# Mutating an antibody Fv against glycine cleavage system H protein

The target is the glycine cleavage system H protein from Gammaproteobacteria.

Target sequence: MSNIPAELKYVKSHEWIRVEDDGTVTVGVTDYAQQQLGDVVFVELPEVDTEVGDGDDIAVVESVKAASDIYAPLPGKIIAVNEALVDAPEKVNEDPYGEAWFFRMELANADDLNELLSADDYAAECE

Starting Fv, with heavy chain (HC) and light chain (LC) each numbered sequentially: VH: QVQLVQSGAEVKKPGASVKVSCKASGYLFTKYNINWMRQAPGQGLEWMGWIMPKPGIAKYADKFQGRVTFTLDTSISTAYMELSRLRSDDTAVYYCARLISLGGYLDYWGQGTLVTVSS VL: DVVMTQSPLSLPVTLGQPASISCRSSQSLSESFLLSSLHWYLQKPGQSPQLLIYKISNRASGVPDRFSGSGSGTDFTLKISRVEAEDVGVYYCMQYVESTFTFGQGTKLEIK

This is the structural model for those sequences.
Amino acid sequence: MSNIPAELKYVKSHEWIRVEDDGTVTVGVTDYAQQQLGDVVFVELPEVDTEVGDGDDIAVVESVKAASDIYAPLPGKIIAVNEALVDAPEKVNEDPYGEAWFFRMELANADDLNELLSADDYAAECE
Amino acid sequence: QVQLVQSGAEVKKPGASVKVSCKASGYLFTKYNINWMRQAPGQGLEWMGWIMPKPGIAKYADKFQGRVTFTLDTSISTAYMELSRLRSDDTAVYYCARLISLGGYLDYWGQGTLVTVSS
Amino acid sequence: DVVMTQSPLSLPVTLGQPASISCRSSQSLSESFLLSSLHWYLQKPGQSPQLLIYKISNRASGVPDRFSGSGSGTDFTLKISRVEAEDVGVYYCMQYVESTFTFGQGTKLEIK
């Protein structure tokens, strides 16, 4: 069983989204995703200031046995990346919702948050 | 400009080992995985495995497990492939190539290194 | 074990005519979370392979628009709308899945 924090938002491609107090969002991979990958050994992050569209593949997480592209959950601009994660990719397994955040972004349109899945709706995707 | 420059041709006897180098330039070496392929004369491409410069982990195709070793010297941006216990059917051109992890494809290839194994 | 099967293995084409190369994978490019992708490479005579099409249908930089890729599931196609002399070489499809790569056997394109 995977942990699915109730306060986060989700997408079907297994990214989680946390809305920050300033209206920006933080994005990472879910506990379900890290379980499917196994021991993560490599992470590639986007460049800061990259403009992204909905569903653009912008990052990678990889174990010895498998890889996954990480998709932009909504249109916007990348404003920060977790460079420490590149040096410690195992944090994806250890703390997927905390230390292992991937990137932060400004949304092109704040109303787009309404398109994201709740924890309950995302739990149904993991069945 | 991204470049991968390989060491020169080698002639080896059966039972020997060969070490092929692949020197990268034009990009941050530790950010991209290096893949190794070979191509026997008149035949198709065969994947041998990859190495991640960071953290230095390698994966080998089953056919080569136990005979091939990938290593790195990050101080000179160079990857190495060593194949041991050579046989005549190891005669091939050996290639290194850079992996673009986003999407999983090889964008830049070295020029190839001919290794000839003959008695 | 993934097996990639190309058809035809030899493709003689009249200059200016279309060409089509098929690639079939023993393992579907599923919609699964784990990355599985399909690419095309061209090896011109005496040269290293070069990326032609990545992720089924995206042309690599510098590749003319007469090249196109398509397909889904297990069946993929590379098309050349009008073959030119510089298109001579061996075309390979390649699947990336479970952090491994598998090449097809290659299709040798020649001008008749």
């Amino acid at each position: 069983m995977s942990n699915i924090p109730a306060e986060l938002k989700y997408v079907k491609s297994h990214e989680w989204i946390r809305v920050e107090d300033d209206g920006t969002v933080t994005v990472g991979v879910t506990d379900y995703a890290q379980q499917q990958l196994g021991d993560v050994v490599f992470v590639e992050l986007p460049e800061v200031d990259t403009e992204v569209g909905d569903g653009d593949d912008i990052a990678v997480v990889e174990s010895v046995k498998a890889a996954s592209d990480i998709y932009a959950p909504l249109p916007g601009k990348i404003i920060a990346v977790n460079e420490a994660l590149v040096d410690a990719p195992e944090k994806v397994n250890e703390d997927p919702y905390g230390e292992a955040w991937f990137f932060r972004m400004e949304l092109a349109n704040a109303d787009d948050l309404n398109e994201l899945l709740s924890a309950d709706d995302y739990a149904a995707e993991c069945e | 400009q991204v470049q991968l420059v390989q060491s020169g041709a080698e002639v080896k006897k059966p039972g020997a080992s060969v070490k092929v180098s692949c020197k990268a330039s034009g990009y941050l070496f530790t950010k991209y995985n290096i893949n190794w392929m070979r191509q026997a004369p008149g035949q198709g491409l065969e994947w041998m495995g990859w190495i991640m410069p960071k953290p230095g982990i390698a994966k080998y195709a089953d056919k080569f497990q136990g005979r091939v070793t990938f290593t790195l010297d990050t101080s000179i941006s160079t990857a190495y492939m060593e194949l041991s216990r050579l046989r005549s059917d190891d005669t091939a051109v050996y290639y290194c190539a850079r992996l673009i992890s986003l999407g999983g494809y090889l964008d830049y290839w070295g020029q190839g290194t001919l290794v000839t194994v003959s008695s | 074990d993934v097996v990639m099967t190309q058809s035809p293995l030899s493709l003689p084409v009249t200059l200016g005519q279309p060409a089509s190369i098929s690639c079939r994978s023993s393992q579907s490019l599923s919609e699964s979370f784990l990355l599985s992708s399909l690419h095309w490479y061209l090896q011109k005579p005496g040269q290293s392979p070069q990326l032609l099409i990545y992720k089924i249908s995206n042309r690599a930089s510098g590749v003319p628009d007469r090249f196109s890729g398509s397909g889904s599931g297990t069946d993929f196609t590379l098309k050349i709308s009008r073959v030119e002399a510089e298109d001579v070489g061996v075309y390979y499809c390649m699947q990336y899945v479970e952090s491994t790569f598998t090449f097809g056997q290659g299709t040798k394109l020649e001008i008749k």

All structures and binding effects here are model predictions, so experiments might show something different.

## Design 1: HC K54Y + LC F33Y

This design replaces a lysine in CDR-H2 and a phenylalanine in CDR-L1 with tyrosines. The starting Fv cannot be placed reliably on the target, so their original contacts are unknown. The pair is expected to lower affinity. The variant's placement is also uncertain, leaving the decline unexplained, and the starting Fv remains the working design.

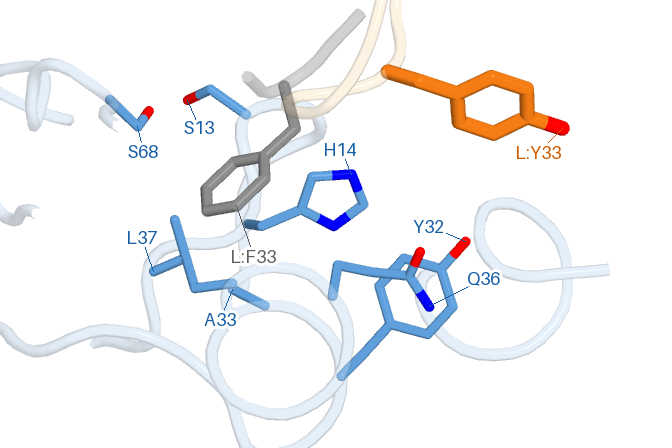
LC F33Y is shown with the old side chain in gray, the new one in orange and target residues, including H14, Y32, Q36 and L37, in blue. In every panel, a dashed line is a polar contact in that particular model; only those that persist from model to model count as bonds in the text.

## Design 2: HC L102D + LC S99G

A CDR-H3 leucine becomes aspartate and a CDR-L3 serine becomes glycine, both at positions without known contacts. If these mutations are introduced, binding is predicted to weaken. No dependable pose emerges to show whether added charge, lost hydrophobic surface or a looser loop is responsible. Neither mutation is kept.

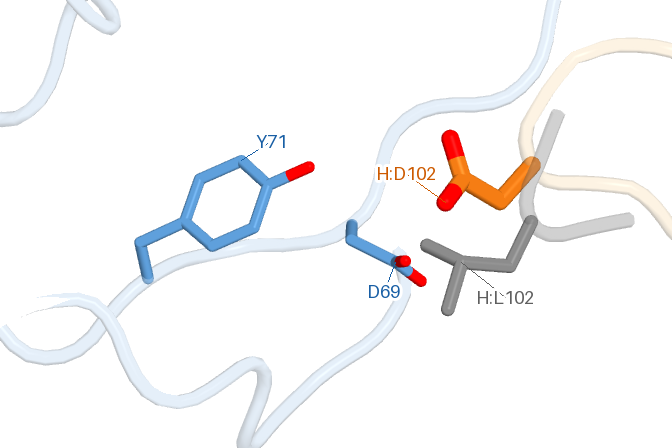
HC L102D appears near target D69 and Y71, with the old binder overlaid on the new pose.

## Design 3: HC S101D + LC Y96N

Here a CDR-H3 serine becomes acidic and a CDR-L3 tyrosine shrinks to asparagine, again with no original contacts to go on. Introduce both and what you get is a predicted decline in binding. The complex is still too uncertain to suggest a cause, and the working design stays unchanged.

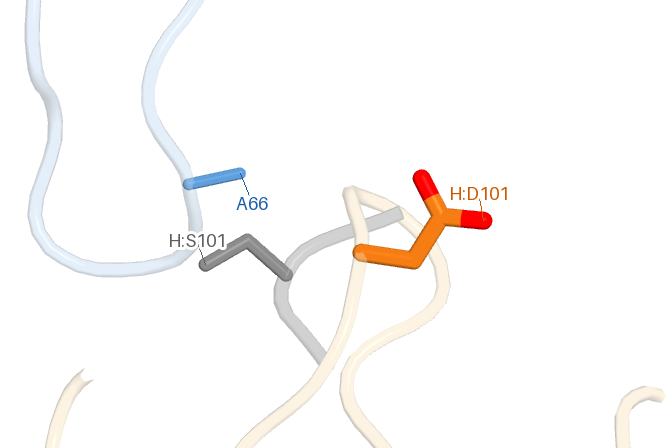
HC S101D appears near target A66, with the old binder superimposed on the new pose.

## Design 4: LC Y96R

The same CDR-L3 tyrosine, its partners unknown, now becomes arginine. With this variant, binding is expected to increase greatly relative to the working design.

The Fv now adopts a credible pose, in which LC R96 forms a salt bridge with target D69 and rests against target A67. A long, positively charged side chain plausibly anchors the antibody on this acidic surface. LC Y96R is carried forward.

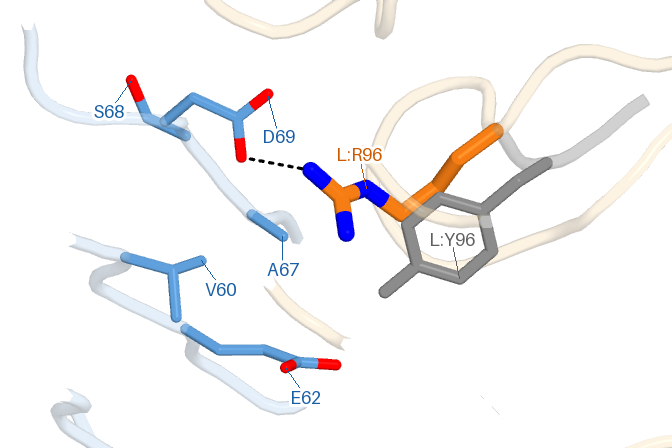
LC Y96R is shown among target V60, E62, A67, S68 and D69.

## Design 5: HC N33Y

HC N33, in CDR-H1, only grazes target E62. Replacing it with tyrosine is expected to lower affinity sharply.

The tyrosine lies against target F42 and E62 and hydrogen bonds to the latter, while HC M52 loses its contact with that glutamate. The large ring may crowd the site or bury the acid without balancing its charge. Added contacts do not guarantee a better design, and the asparagine stays.

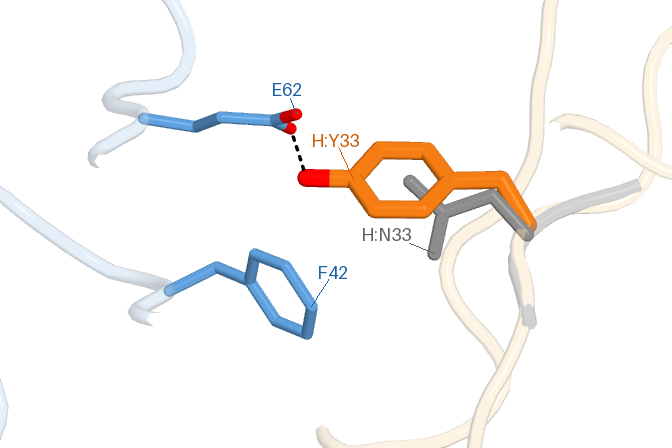
HC N33Y is shown beside target F42 and E62.

## Design 6: HC S101H + LC L35S

HC S101 in CDR-H3 sits against target F42, while LC L35 in CDR-L1 has no lasting contact with the target. If histidine and serine take their respective places, binding is predicted to improve.

HC H101 retains target F42, extends to V60 and E62, and hydrogen bonds to E62. LC S35 skims target A67, S68, D69 and Y71. Elsewhere, LC R96 gains a salt bridge with target E62 and LC F33 reaches target L37. Packing is lost between HC M52 and target E62, and between LC E98 and target A66.

Histidine seems suited to a hydrophobic patch bordered by an acid, since it offers both a flat ring and a hydrogen bond. The smaller serine may also let the light chain settle, so neither mutation can take sole credit. Both join the working design.

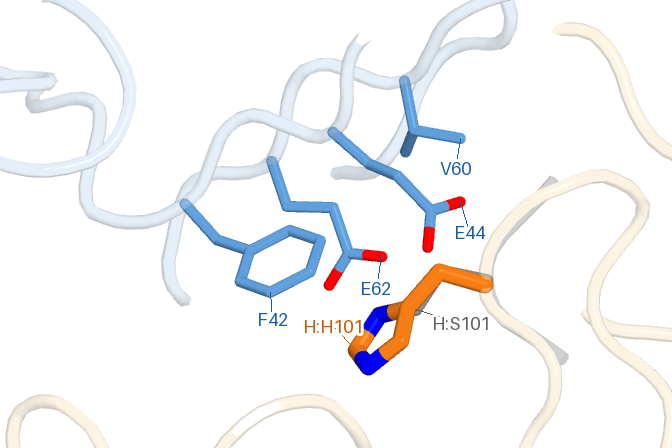
HC S101H is shown with target F42, E44, V60 and E62.

## Design 7: HC K59D

HC K59 in CDR-H2 makes only glancing contact with target V64. Reverse its charge with aspartate and the result is a predicted decline in binding.

The aspartate sits more closely against target V64, and LC S35 closes in on target D69, but these contacts do not explain the loss. A likely cause is the cost of bringing negative charge toward an acidic target. The lysine is retained.

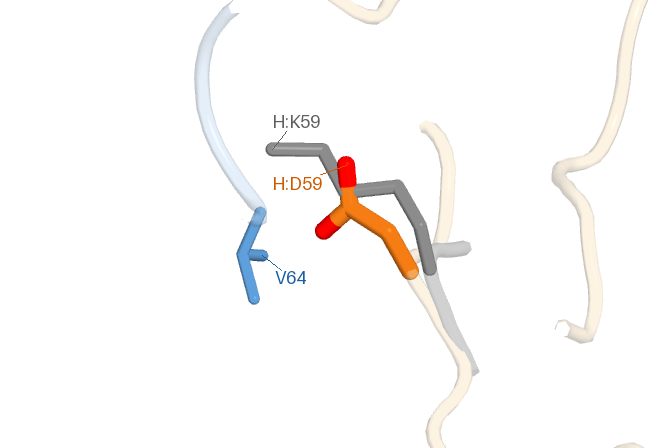
HC K59D is shown next to target V64.

## Design 8: HC L102I + LC R96K

HC L102 in CDR-H3 lies across target D57, I58, A59, V60 and D69. LC R96 pairs with target E62 and D69 and contacts A67. Once these conservative mutations are made, binding is expected to decrease relative to the working design.

LC K96 forms neither salt bridge and merely brushes target A67 and D69. HC I102 trades target D69 for E44. LC K55 and E98 gain packing with target D57 and A66, respectively, while HC H101 loses target V60 and LC F33 loses target L37.

Lysine lacks arginine's broad guanidinium group, which can engage two acids at once. That could explain the decline, although this pair alone cannot separate the two mutations. Neither is adopted.

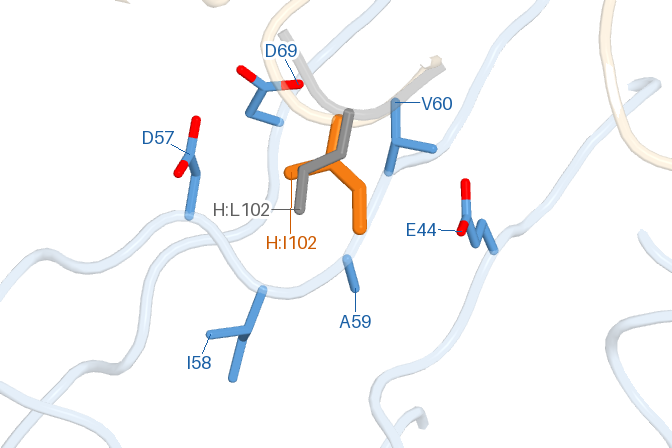
HC L102I is shown with target E44, D57 through V60, and D69.

## Design 9: HC H101R + LC L34F

HC H101 contacts target F42 and V60 and hydrogen bonds to E62, while LC L34 in CDR-L1 rests on target A66. Enlarging them to arginine and phenylalanine is expected to lower affinity.

HC R101 keeps both hydrophobic partners and forms a salt bridge with target E62, and LC F34 adds target Q36 and L37. Their neighbors rearrange: HC N33 hydrogen bonds to target E62, HC M52 shifts from target F42 to E62, and LC F33 exchanges target A33 for Y32. HC K54 also loses its salt bridge with target D87. These disruptions may outweigh the local gains, and the pair is set aside.

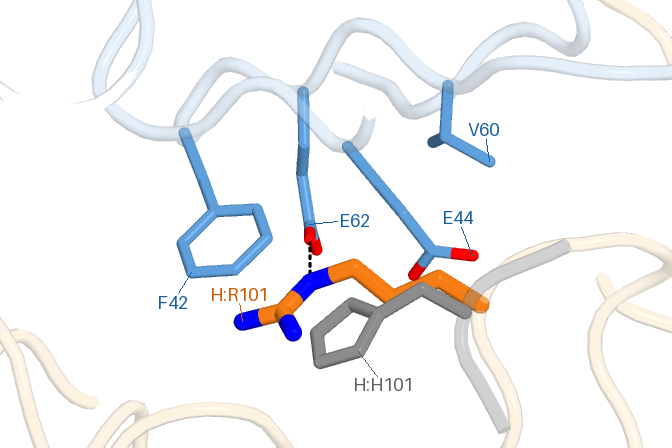
HC H101R is shown among target F42, E44, V60 and E62.

## Design 10: HC K31W + HC K59Y

Two peripheral lysines become aromatic. HC K31 in CDR-H1 lightly contacts target F42 and E44, and HC K59 grazes target V64. If both mutations are introduced, binding is predicted to weaken greatly.

HC W31 only skims target F42, and HC Y59 does the same at target V64, so direct contacts say little about so large a drop. The lysines may supply longer-range attraction to the acidic target, which loosely placed rings cannot replace. Both lysines stay.

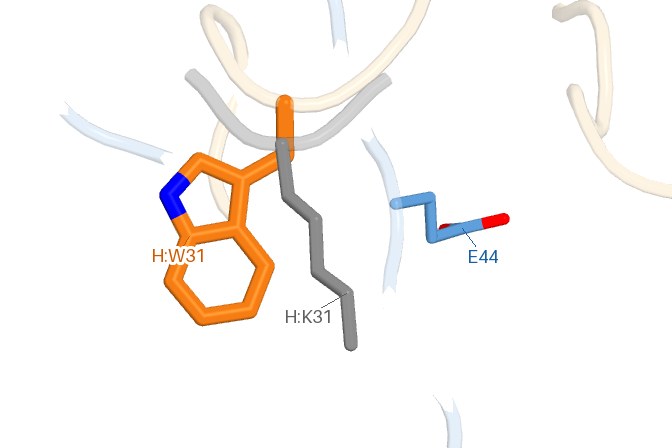
HC K31W is shown near target E44.

## Design 11: HC L102I

The CDR-H3 leucine covering target D57 through V60 and D69 now changes by itself. Introduce isoleucine and you get essentially no shift in predicted binding.

HC I102 keeps target D57, A59 and V60, gives up I58 and D69, and adds E44. LC K55 gains packing against target D57, while HC H101 loses target V60. The site apparently accepts either aliphatic shape, which points to LC R96K as the main liability in design 8. The working design keeps leucine.

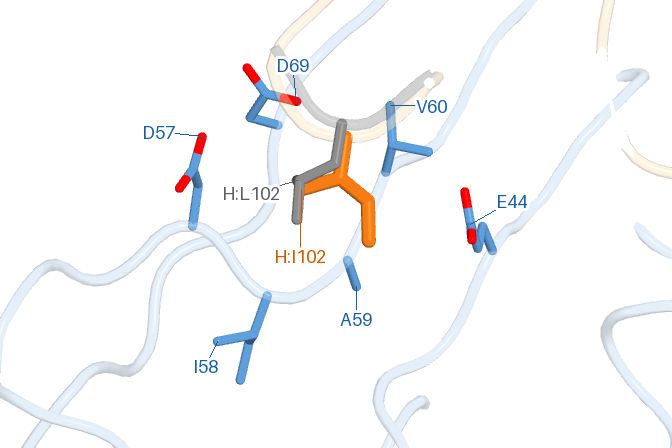
HC L102I is shown beside target E44, D57, I58, A59, V60 and D69.

## Design 12: HC P55V

HC P55 in CDR-H2 rests against target V41. Once valine takes its place, binding is expected to stay about level with the working design.

Valine makes looser contact with target V41. Next door, HC K54 exchanges its salt bridge with target D87 for a hydrogen bond to the backbone of target V86. The loop may be compensating with an alternative arrangement, but with no clear gain the proline remains.

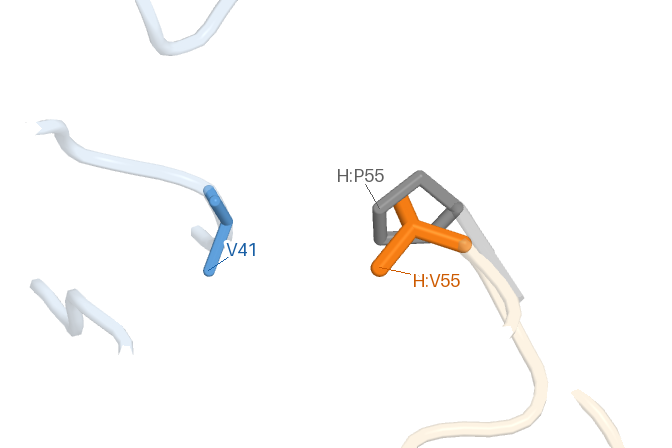
HC P55V is shown with target V41.

## Design 13: LC S35A

LC S35 in CDR-L1 lies just within reach of target A67, S68, D69 and Y71. Removing its hydroxyl by mutation to alanine is expected to leave affinity largely intact. Alanine makes no persistent target contact, suggesting that the serine's faint interactions contribute little. The mutation is not carried forward.

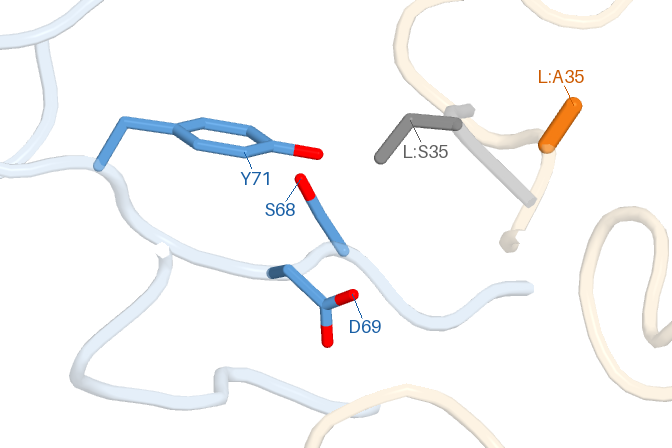
LC S35A is shown near target S68, D69 and Y71.

## Design 14: HC K54Y + LC F33I

HC K54 forms a salt bridge with target D87, and LC F33 nestles among target H14, A33, Q36, L37 and S68. If they become tyrosine and isoleucine, binding is predicted to weaken.

HC Y54 retains only slight contact with target D87. LC I33 keeps target H14, A33 and Q36 and adds Y32, but loses L37 and S68. The missing charge, the missing phenyl ring or both could be responsible. The working design is unchanged.

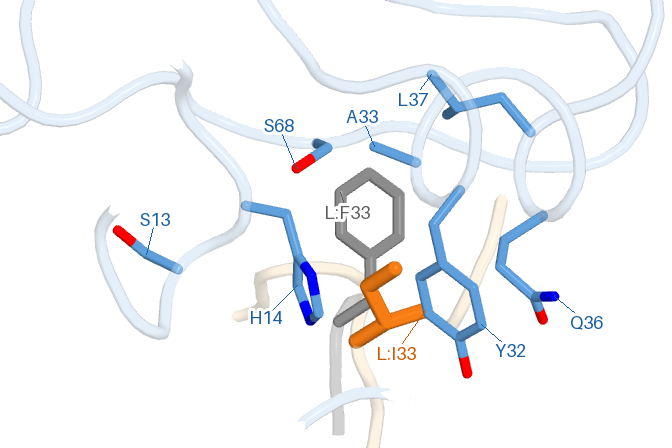
LC F33I is shown among target residues including H14, Y32, A33, Q36, L37 and S68.

## Design 15: HC H101R

The histidine that spans target F42, V60 and E62 now changes alone. Introduce arginine and what you get is a steep decline in predicted binding.

HC R101 still contacts target F42 and V60 and forms a salt bridge with E62, which HC N33 and M52 also engage. However, HC M52 loses target F42, and the salt bridges from HC K54 to target D87 and from LC R96 to target E62 disappear. The new arginine probably competes for an acid that already has a partner.

Design 9 preserves the LC R96 bridge and suffers less, so LC L34F may cushion this mutation, though its effect alone is untested. The histidine stays.

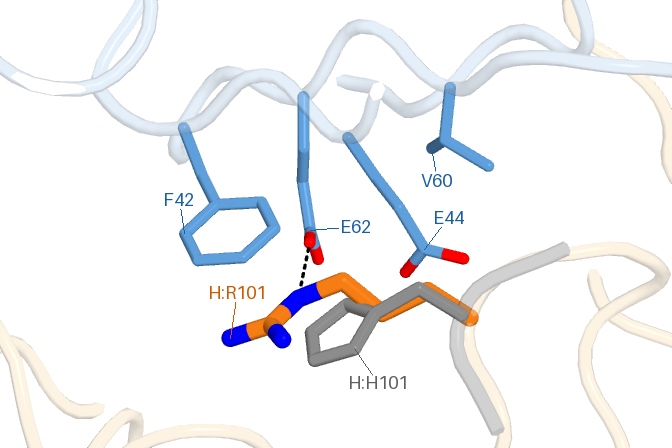
HC H101R is shown beside target F42, E44, V60 and E62.

## The final design: HC S101H + LC L35S + LC Y96R

Design 6 is the best overall. It is predicted to bind far better than the starting Fv, and its interface is modelled with moderate confidence.

Final sequence: VH: QVQLVQSGAEVKKPGASVKVSCKASGYLFTKYNINWMRQAPGQGLEWMGWIMPKPGIAKYADKFQGRVTFTLDTSISTAYMELSRLRSDDTAVYYCARLIHLGGYLDYWGQGTLVTVSS VL: DVVMTQSPLSLPVTLGQPASISCRSSQSLSESFLSSSLHWYLQKPGQSPQLLIYKISNRASGVPDRFSGSGSGTDFTLKISRVEAEDVGVYYCMQRVESTFTFGQGTKLEIK

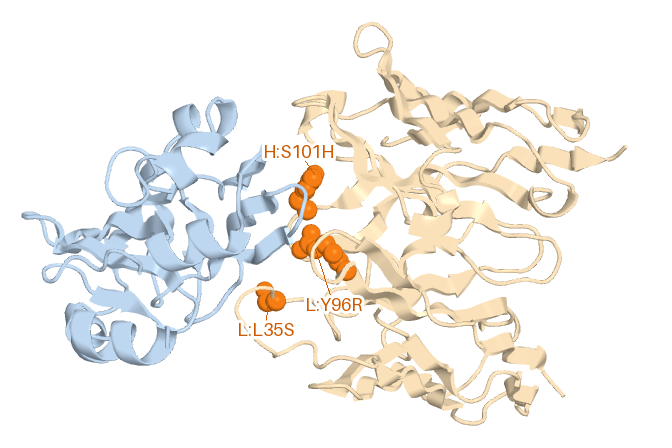
The whole complex shows the target in pale blue and the binder in pale orange, with orange spheres marking the side chains changed by HC S101H + LC L35S + LC Y96R.

## What this target wants from a binder

The predictions favor positive charges matched to particular target acids. The clearest case is arginine at LC 96, which bridges target E62 and D69 where lysine appears unable to. HC K54 pairs with target D87, and LC K55 with target D57.

Beside these charges, the models favor histidine at HC 101 against target F42, V60 and E62, and leucine or isoleucine at HC 102 over target A59 and V60. HC M52, P55 and I57 gather around target V41, while the LC F33 ring occupies the patch near target H14 and L37. Hydrogen bonds involving backbone atoms link HC G103 to target D69, LC E98 to target A67, and LC S99 to target V64. There is latitude for serine or alanine at LC 35, and for proline or valine at HC 55.

The predictions argue against tyrosine at HC 33 or arginine at HC 101, both of which rearrange the contacts around target E62. They also disfavor an acid at HC 59 and the joint replacement of HC K31 and K59 with aromatics. On this target, a new contact is best judged together with the interactions and charge it displaces.